# Reading a minibinder's interface with a bacterial DUF86 protein

The target is a bacterial DUF86 domain-containing protein, and the binder is a 68-residue minibinder. All structures and binding outcomes here are computed, and none has been tested experimentally.

Target sequence: MSRRDDRVFLLHMRDAAQQAAAMVSGRTRADLDSDAILMLALTRALEIVGEASKNVSQGFRDRHPELPWQDIAGLRNRLIHEYFNVNLDLLWQIATEDAPMLERQINAVLLSLLGPASPGTAEA

Starting design: MTQEERTLKDALKVLYQGFEYYVGPGGDFDEAVDYALEALDFARQVSDAPKFTKEEVVKYLKEVLEER

In silico complex, binder last:
């Protein structure tokens, strides 16, 4: 993967993490028990984060150890146990605590890639 | 707008992000609607999620795209 491809996958990760954090704003843990569409949406957002991270090159990951790459890549498997059984406590914790932190961390990394040269047309 | 409709709209934002990620820039609106309907139907198969009509999905997906 080239360095340009890494940025594309970082943007996907950031956008999905941002959306997960936004969806739980003003919600409660109990909403995951009662709102299956919210649960679907959060699970899908975190799946995108995990899947996109697997496409970030190893060289890039080695240069940015501040991101928890193993935990990110394992998100789907950590959340989904045995055939559609979603760990809702973990889902809630990740959406409310980890996703906002990841969004900030990815934004800082993306900013560091711009440097003093002209930025590309990033979505951030 | 009801909480159910707000949640559907939020879900469609994520589903469209997934559509863009997996399909790429070549996907069109009708394909995005079909992608979303499949995901929502899957949620119904594994839970007590409400059923949404294609008309509702189209309506809220258009709103999502207008806000982008």
């Amino acid at each position: 993967m080239s360095r340009r491809d890494d940025r594309v996958f970082l943007l996907h990760m950031r956008d999905a993490a941002q959306q997960a954090a936004a969806m739980v704003s003003g919600r409660t843990r109990a909403d995951l028990d009662s709102d299956a569409i919210l649960m679907l949406a959060l699970t899908r957002a975190l799946e995108i984060v995990g899947e996109a991270s697997k496409n970030v090159s190893q060289g890039f990951r080695d240069r940015h150890p501040e991101l928890p790459w193993q935990d990110i890549a394992g998100l789907r498997n950590r959340l989904i146990h045995e055939y559609f059984n979603v760990n809702l406590d973990l889902l809630w914790q990740i959406a409310t605590e980890d996703a906002p932190m990841l969004e900030r961390q990815i934004n800082a990394v993306l900013l560091s890639l711009l440097g003093p040269a002209s930025p590309g047309t990033a979505e951030a | 707008m009801t909480q159910e409709e707000r949640t559907l709209k939020d879900a469609l934002k994520v589903l469209y992000q997934g559509f863009e990620y997996y399909v790429g820039p070549g996907g069109d609106f009708d394909e995005a609607v079909d992608y979303a309907l499949e995901a929502l139907d899957f949620a119904r198969q594994v839970s007590d999620a409400p059923k949404f009509t294609k008309e509702e999905v189209v309506k809220y997906l258009k709103e999502v795209l207008e806000e982008r």

The binder's first helix lays Val14 against target Gln19, Met23, Arg44 and Ala45, with Tyr21 farther along at target His12. Its second helix reaches target Leu40 and Phe84, and the following loop covers target Ile37. Each variant is made from the running best, initially this design, and compared with it.

## Q3S and L40E

Problem: Binder Gln3 grazes target Arg27, and binder Leu40 grazes target Ile37 and Leu40. Is the Q3S/L40E variant predicted to bind more strongly or more weakly?

Solution: Much more weakly, with no reliable placement on the target. A charge beside hydrophobic side chains may be costly, though Q3S could also contribute.

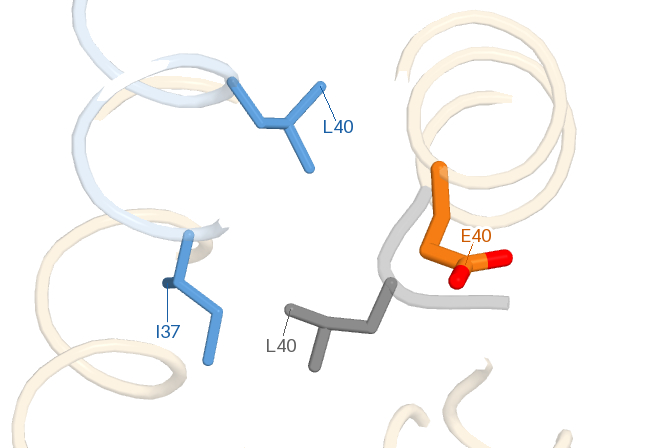
L40E near target Ile37 and Leu40, with the old side chain gray, the new one orange and target residues blue. Each close-up shows one of several predicted models, with close polar atoms joined by dashes; a bond that most other predictions lack is treated as absent in the text.

## V14I and A49V

Problem: Binder Val14 rests among target Gln19, Met23, Arg44 and Ala45, and binder Ala49 against target Ile37. Briefly, what is the predicted effect of V14I/A49V on binding?

Solution: It is severely impaired, and the pose becomes uncertain. Both substitutions add bulk, so either could crowd the interface.

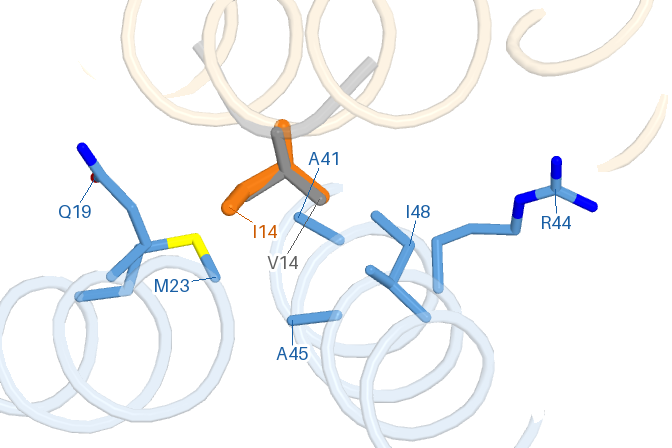
V14I among target Gln19, Met23, Arg44 and Ala45.

## L8I and V14A

Problem: Binder Leu8 skims target Ile37, while binder Val14 occupies its site by target Met23 and Ala45. Is the L8I/V14A variant predicted to be the better binder?

Solution: No, far worse, with no dependable pose. Alanine may underfill a site sized for valine, but L8I is not ruled out.

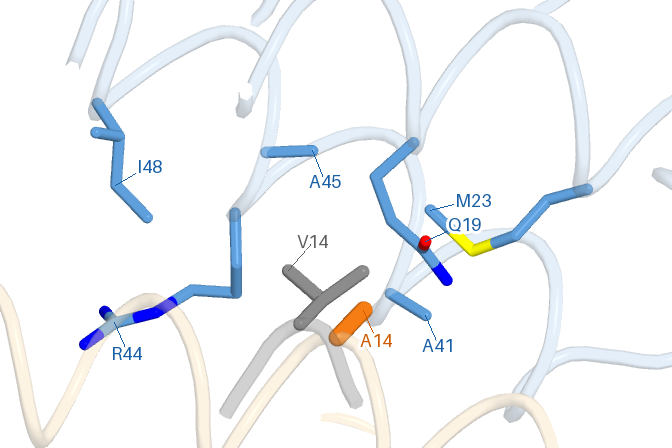
V14A among target Gln19, Met23, Arg44 and Ala45.

## Y21I

Problem: Binder Tyr21 contacts target Phe9, His12 and Ala52 and hydrogen-bonds to target Asn55. Is the Y21I variant predicted to bind worse than the running best?

Solution: No, better, and it is carried forward. Ile21 keeps only the His12 contact, but binder Gln17 gains a hydrogen bond to that histidine's backbone, and binder Leu40 settles against target Ile37. The smaller side chain may let the binder seat more closely.

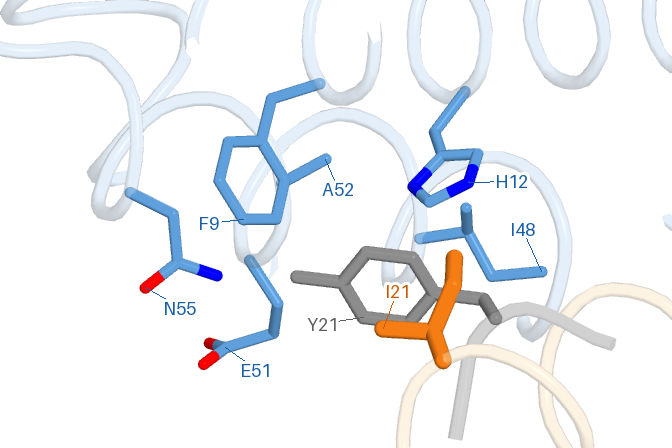
Y21I with target Phe9, His12, Ala52 and Asn55.

## F42L

Problem: Binder Phe42, in the second helix, lies against target Tyr83 and Phe84. Is F42L expected to make the binder stickier?

Solution: No, far less sticky, and no trustworthy pose emerges. Leucine is hydrophobic too, but probably cannot replace a broad ring against these aromatic neighbors.

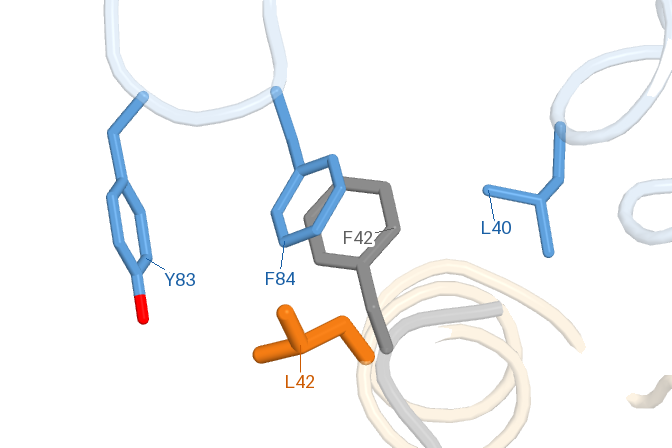
F42L with target Leu40, Tyr83 and Phe84.

## K13N

Problem: Binder Lys13, in the first helix, only brushes target Gln19. Which describes the K13N variant's predicted binding: stronger or weaker?

Solution: Much weaker. Asn13 brushes the same glutamine, so the contacts do not explain the drop. Losing the positive charge, or some helix stability, may matter.

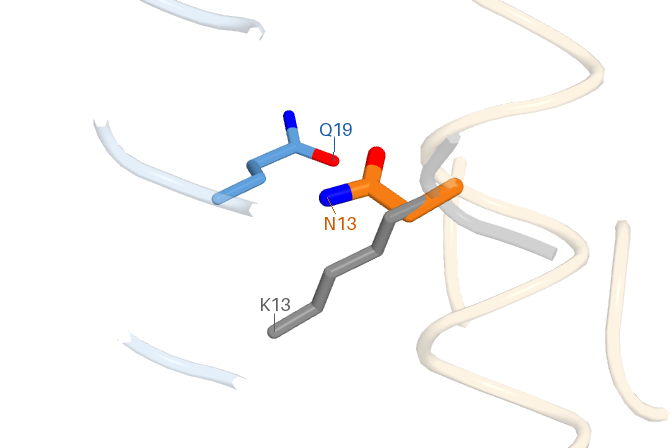
K13N beside target Gln19.

## L40M and A43N

Problem: In the second helix, binder Leu40 meets target Ile37 and binder Ala43 meets target Leu40. What should L40M/A43N do to modelled binding?

Solution: It impairs it badly, leaving the placement unresolved. Polar asparagine may suit this hydrophobic patch poorly, although methionine could share the blame.

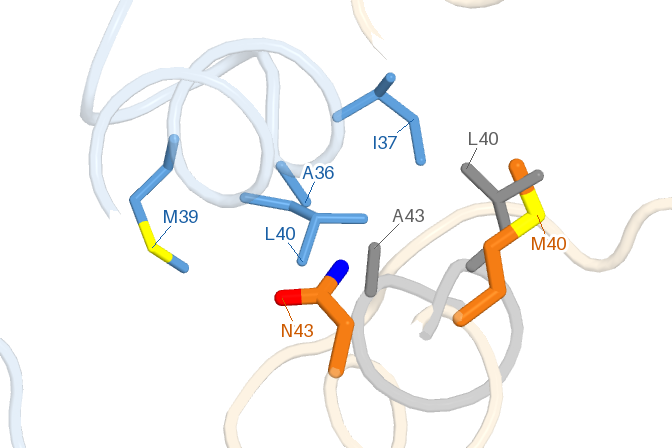
A43N and L40M with target Ala36, Ile37, Met39 and Leu40.

## Q17K

Problem: Binder Gln17 hydrogen-bonds to the backbone of target His12 and contacts target Ala16 and Ile48. Is the Q17K variant predicted to bind better?

Solution: No, far worse, without a reliable pose. A longer, charged side chain probably cannot reproduce the fit of glutamine's neutral amide.

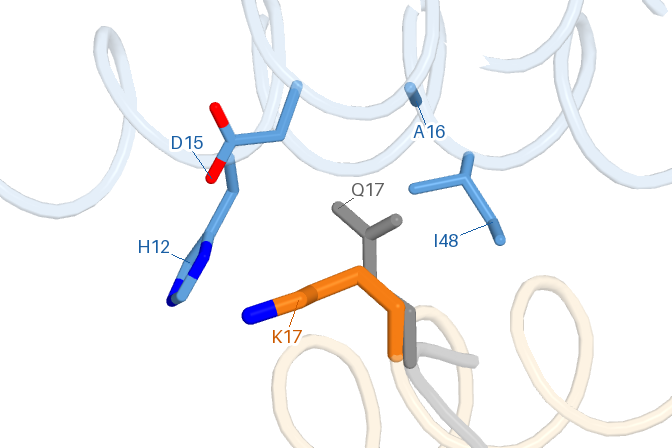
Q17K with target His12, Asp15, Ala16 and Ile48.

## L8I and D10N

Problem: Binder Leu8 skims target Ile37, and binder Asp10 leans on target Met23. Is the L8I/D10N variant computed to bind worse?

Solution: Yes, far worse, with no convincing docking. Both variants containing L8I fare badly, perhaps because branching near the backbone disturbs the helix, but neither isolates it.

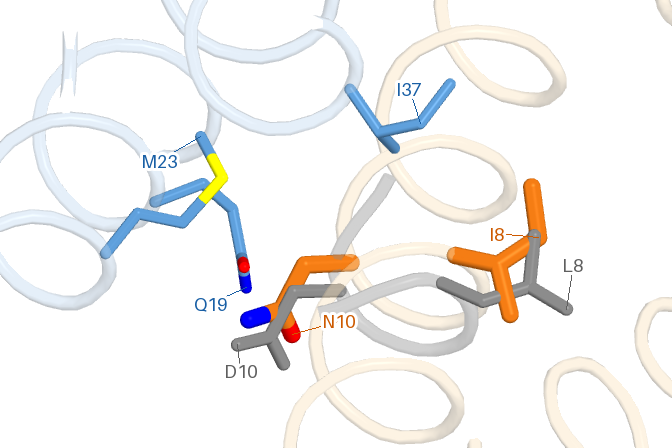
D10N and L8I with target Gln19, Met23 and Ile37.

## L8F

Problem: Binder Leu8 has only its glancing contact with target Ile37. Does L8F make the modelled binder stickier?

Solution: No, less sticky. Phe8 makes the same faint contact, while binder Leu40 loses its hold on target Ile37. Position 8 may matter by arranging its neighbors.

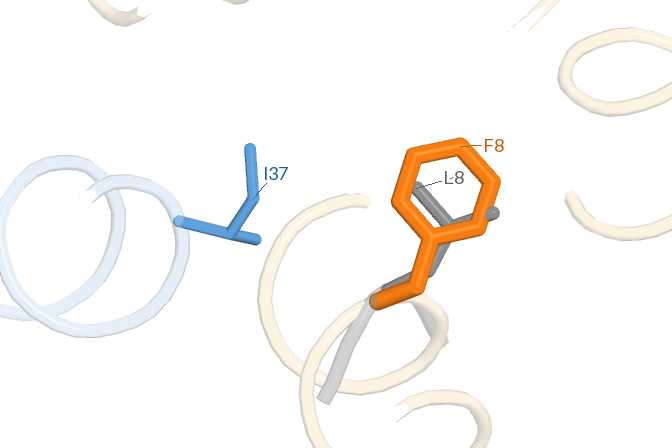
L8F beside target Ile37.

## K13E and S47D

Problem: Binder Lys13 brushes target Gln19, and binder Ser47, in the loop, brushes target Ala36. Is the K13E/S47D variant predicted to be a stronger binder or a weaker one?

Solution: A much weaker one, of uncertain placement. As with K13N, losing lysine may hurt. Asp47 could also be repelled by nearby target Asp33.

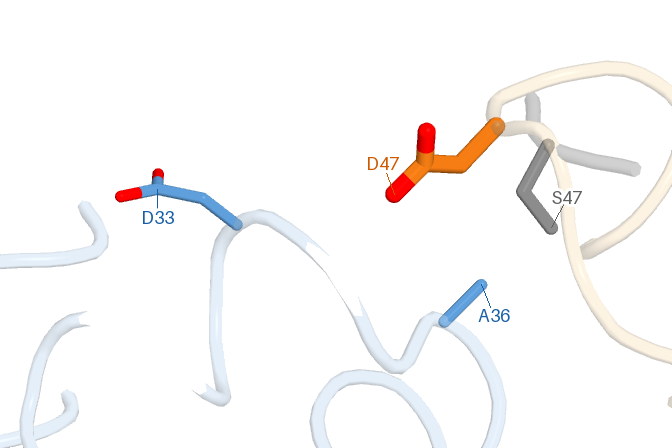
S47D near target Asp33 and Ala36, with the variant overlaid on the earlier design's pose.

## G18E

Problem: Binder Gly18, in the first helix, makes slight contact with target Ile48. Briefly, how does G18E affect predicted binding?

Solution: It improves it and joins the running best. Glu18 lies along target Arg44 and forms a salt bridge with it, while binder Thr7 gains a hydrogen bond to target Asp35. The charge pairing probably helps, as may replacing a flexible glycine within a helix.

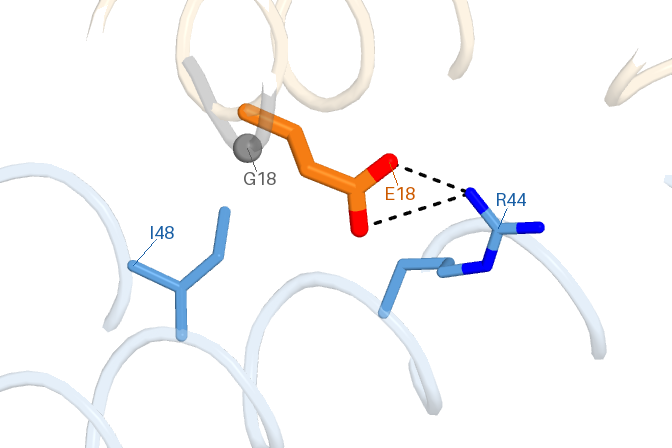
G18E with target Arg44 and Ile48.

## V46L and S47G

Problem: Binder Val46 now has no consistent partner on the target, and binder Ser47 brushes target Ala36. Is the V46L/S47G variant predicted to be the better binder?

Solution: Yes, and both substitutions are kept. Leu46 reaches target Met39, while Gly47 still brushes Ala36. Binder Asp48 gains a backbone-to-backbone hydrogen bond with target Ala36, and binder Pro50 meets target Asp35, which loses its bond to binder Thr7. Leucine's reach and glycine's flexibility may both help, but their effects cannot be separated.

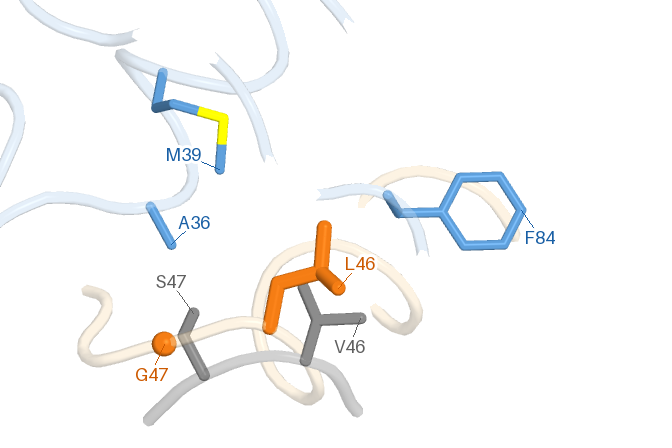
V46L and S47G with target Ala36, Met39 and Phe84.

## V14I and A43Q

Problem: Binder Val14 contacts target Gln19, Met23, Arg44 and Ala45, and binder Ala43 contacts target Ala36, Ile37 and Leu40. Is the V14I/A43Q variant expected to bind worse?

Solution: Yes, far worse. Ile14 loses target Met23, and Gln43 loses target Ile37. Binder Glu18 gains target Ile48, but hydrogen bonds vanish from binder Arg6 to the backbone of target Ala22 and Ser25, and from binder Asp48 to target Ala36. Extra bulk at either site may shift the binder.

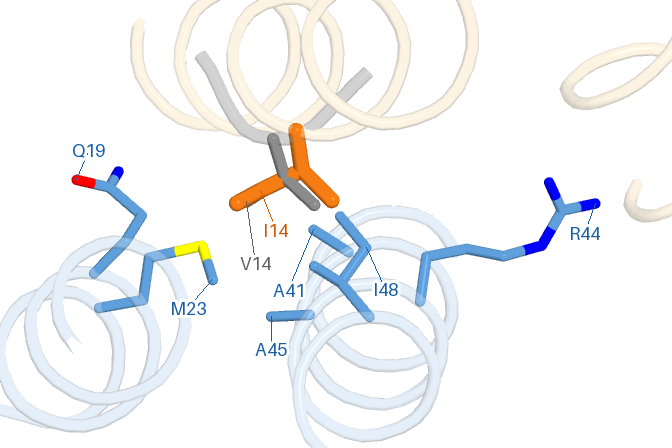
V14I among target Gln19, Met23, Arg44 and Ala45.

## Q17R and L40A

Problem: Binder Gln17 bonds to the backbone of target His12 and touches target Ile48, while binder Leu40 rests on target Ile37. Is Q17R/L40A predicted to make the binder stickier?

Solution: No, much less sticky, with no settled pose. Arginine may fit as poorly as lysine at position 17, and alanine may fall short of Ile37.

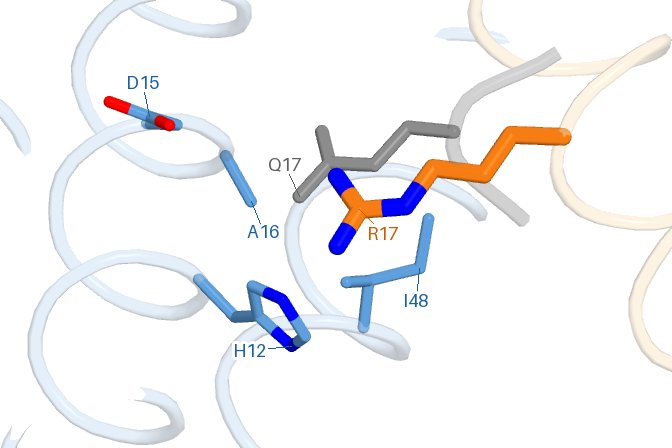
Q17R with target His12, Asp15, Ala16 and Ile48.

## A49M

Problem: Binder Ala49, in the loop, sits against target Ile37. Is the A49M variant modelled as a stronger binder or a weaker one?

Solution: A weaker one. Met49 touches target Ala36 as well as Ile37, and binder Glu18 gains target Ile48. However, binder Ala43 loses Ile37 and binder Arg6 loses its hydrogen bonds to the target's backbone. As with valine here, the extra bulk may displace neighbors.

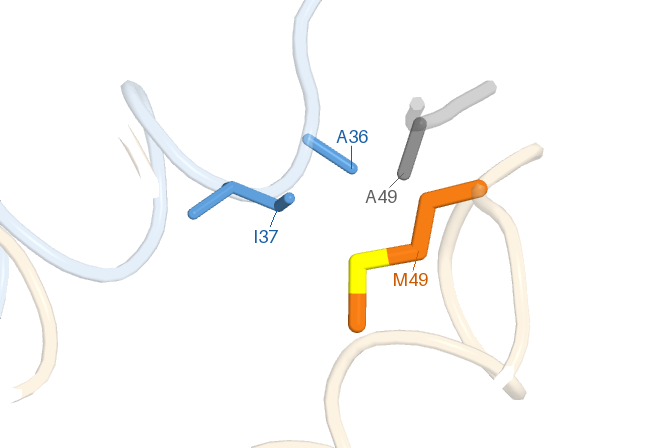
A49M with target Ala36 and Ile37.

## F52L

Problem: Binder Phe52 also covers target Ile37 from the loop. What does F52L do to predicted binding?

Solution: It impairs it. Leu52 makes no lasting contact with the target, binder Ala43 loses target Ile37, and binder Pro50 loses target Asp35. The ring probably both reaches the target and braces the loop.

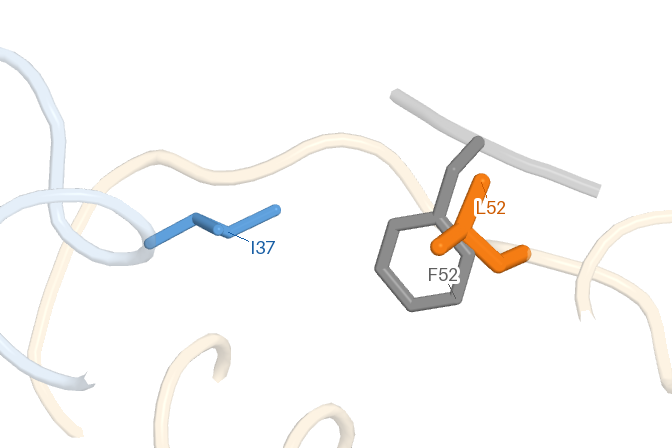
F52L beside target Ile37.

## A11V

Problem: Binder Ala11, in the first helix, lightly touches target Ile37 and Ala41. Is the A11V variant predicted to bind better?

Solution: No, far worse, and it cannot be placed reliably. The helix probably approaches the target too closely here for a branched side chain.

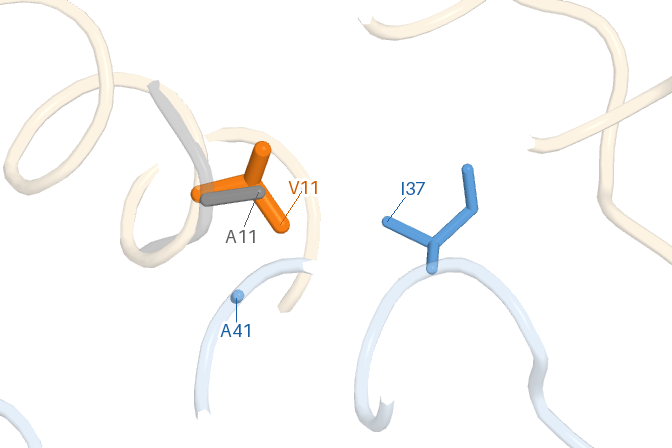
A11V with target Ile37 and Ala41.

## D10M and L15F

Problem: Binder Asp10 leans on target Met23, and binder Leu15 grazes target Arg44. Is the D10M/L15F variant predicted to bind worse?

Solution: No, better, and both substitutions are kept. Met10 contacts target Ala22 and Met23, Phe15 spreads over target Leu40, Ala41 and Arg44, and binder Phe42 gains target Leu40. Binder Arg6 loses its bonds to the target's backbone, and binder Thr7 loses target Ile37. Wider hydrophobic coverage probably outweighs those losses, though neither substitution is tested alone.

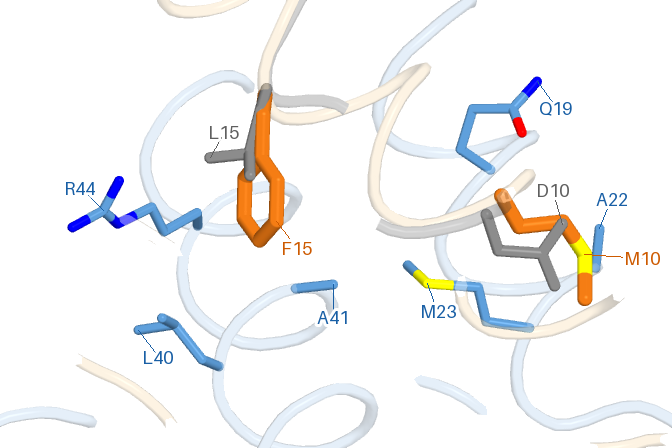
D10M and L15F with target Ala22, Met23, Leu40, Ala41 and Arg44.

## The resulting design

The overall best carries D10M, L15F, G18E, Y21I, V46L and S47G. It is predicted to bind far better than the starting design, with a confidently modelled interface.

Final design: MTQEERTLKMALKVFYQEFEIYVGPGGDFDEAVDYALEALDFARQLGDAPKFTKEEVVKYLKEVLEER

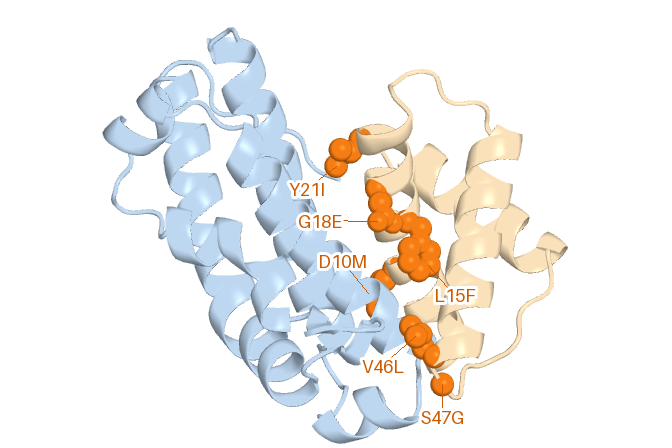
The final complex, with the target pale blue, the binder pale orange and side chains that differ from the start as orange spheres.

## What this target wants

Along the binder's first helix, the predictions favor hydrophobic Met10, Val14 and Phe15 over target Met23, Ala41 and their neighbors, and isoleucine over tyrosine at position 21. They also favor specific polar partners: Gln17 for the backbone of target His12, and Glu18 for target Arg44, despite nearby target Glu47.

In the second helix and loop, they favor aromatic Phe42 against target Phe84 and Phe52 against target Ile37. Binder Leu40 also covers Ile37, and the Leu46/Gly47 pair comes with contact to target Met39 and a backbone hydrogen bond to target Ala36.

The predictions disfavor enlarging binder Ala11 or Ala49, trading Phe42 or Phe52 for leucine, and putting a positive charge at position 17. Binder Val14, Leu40 and Ala43 also seem best retained, though that evidence comes only from paired substitutions. Even the lightly touching binder Leu8 and Lys13 are favored over their tested replacements, so a faint contact does not mean a position is free to change.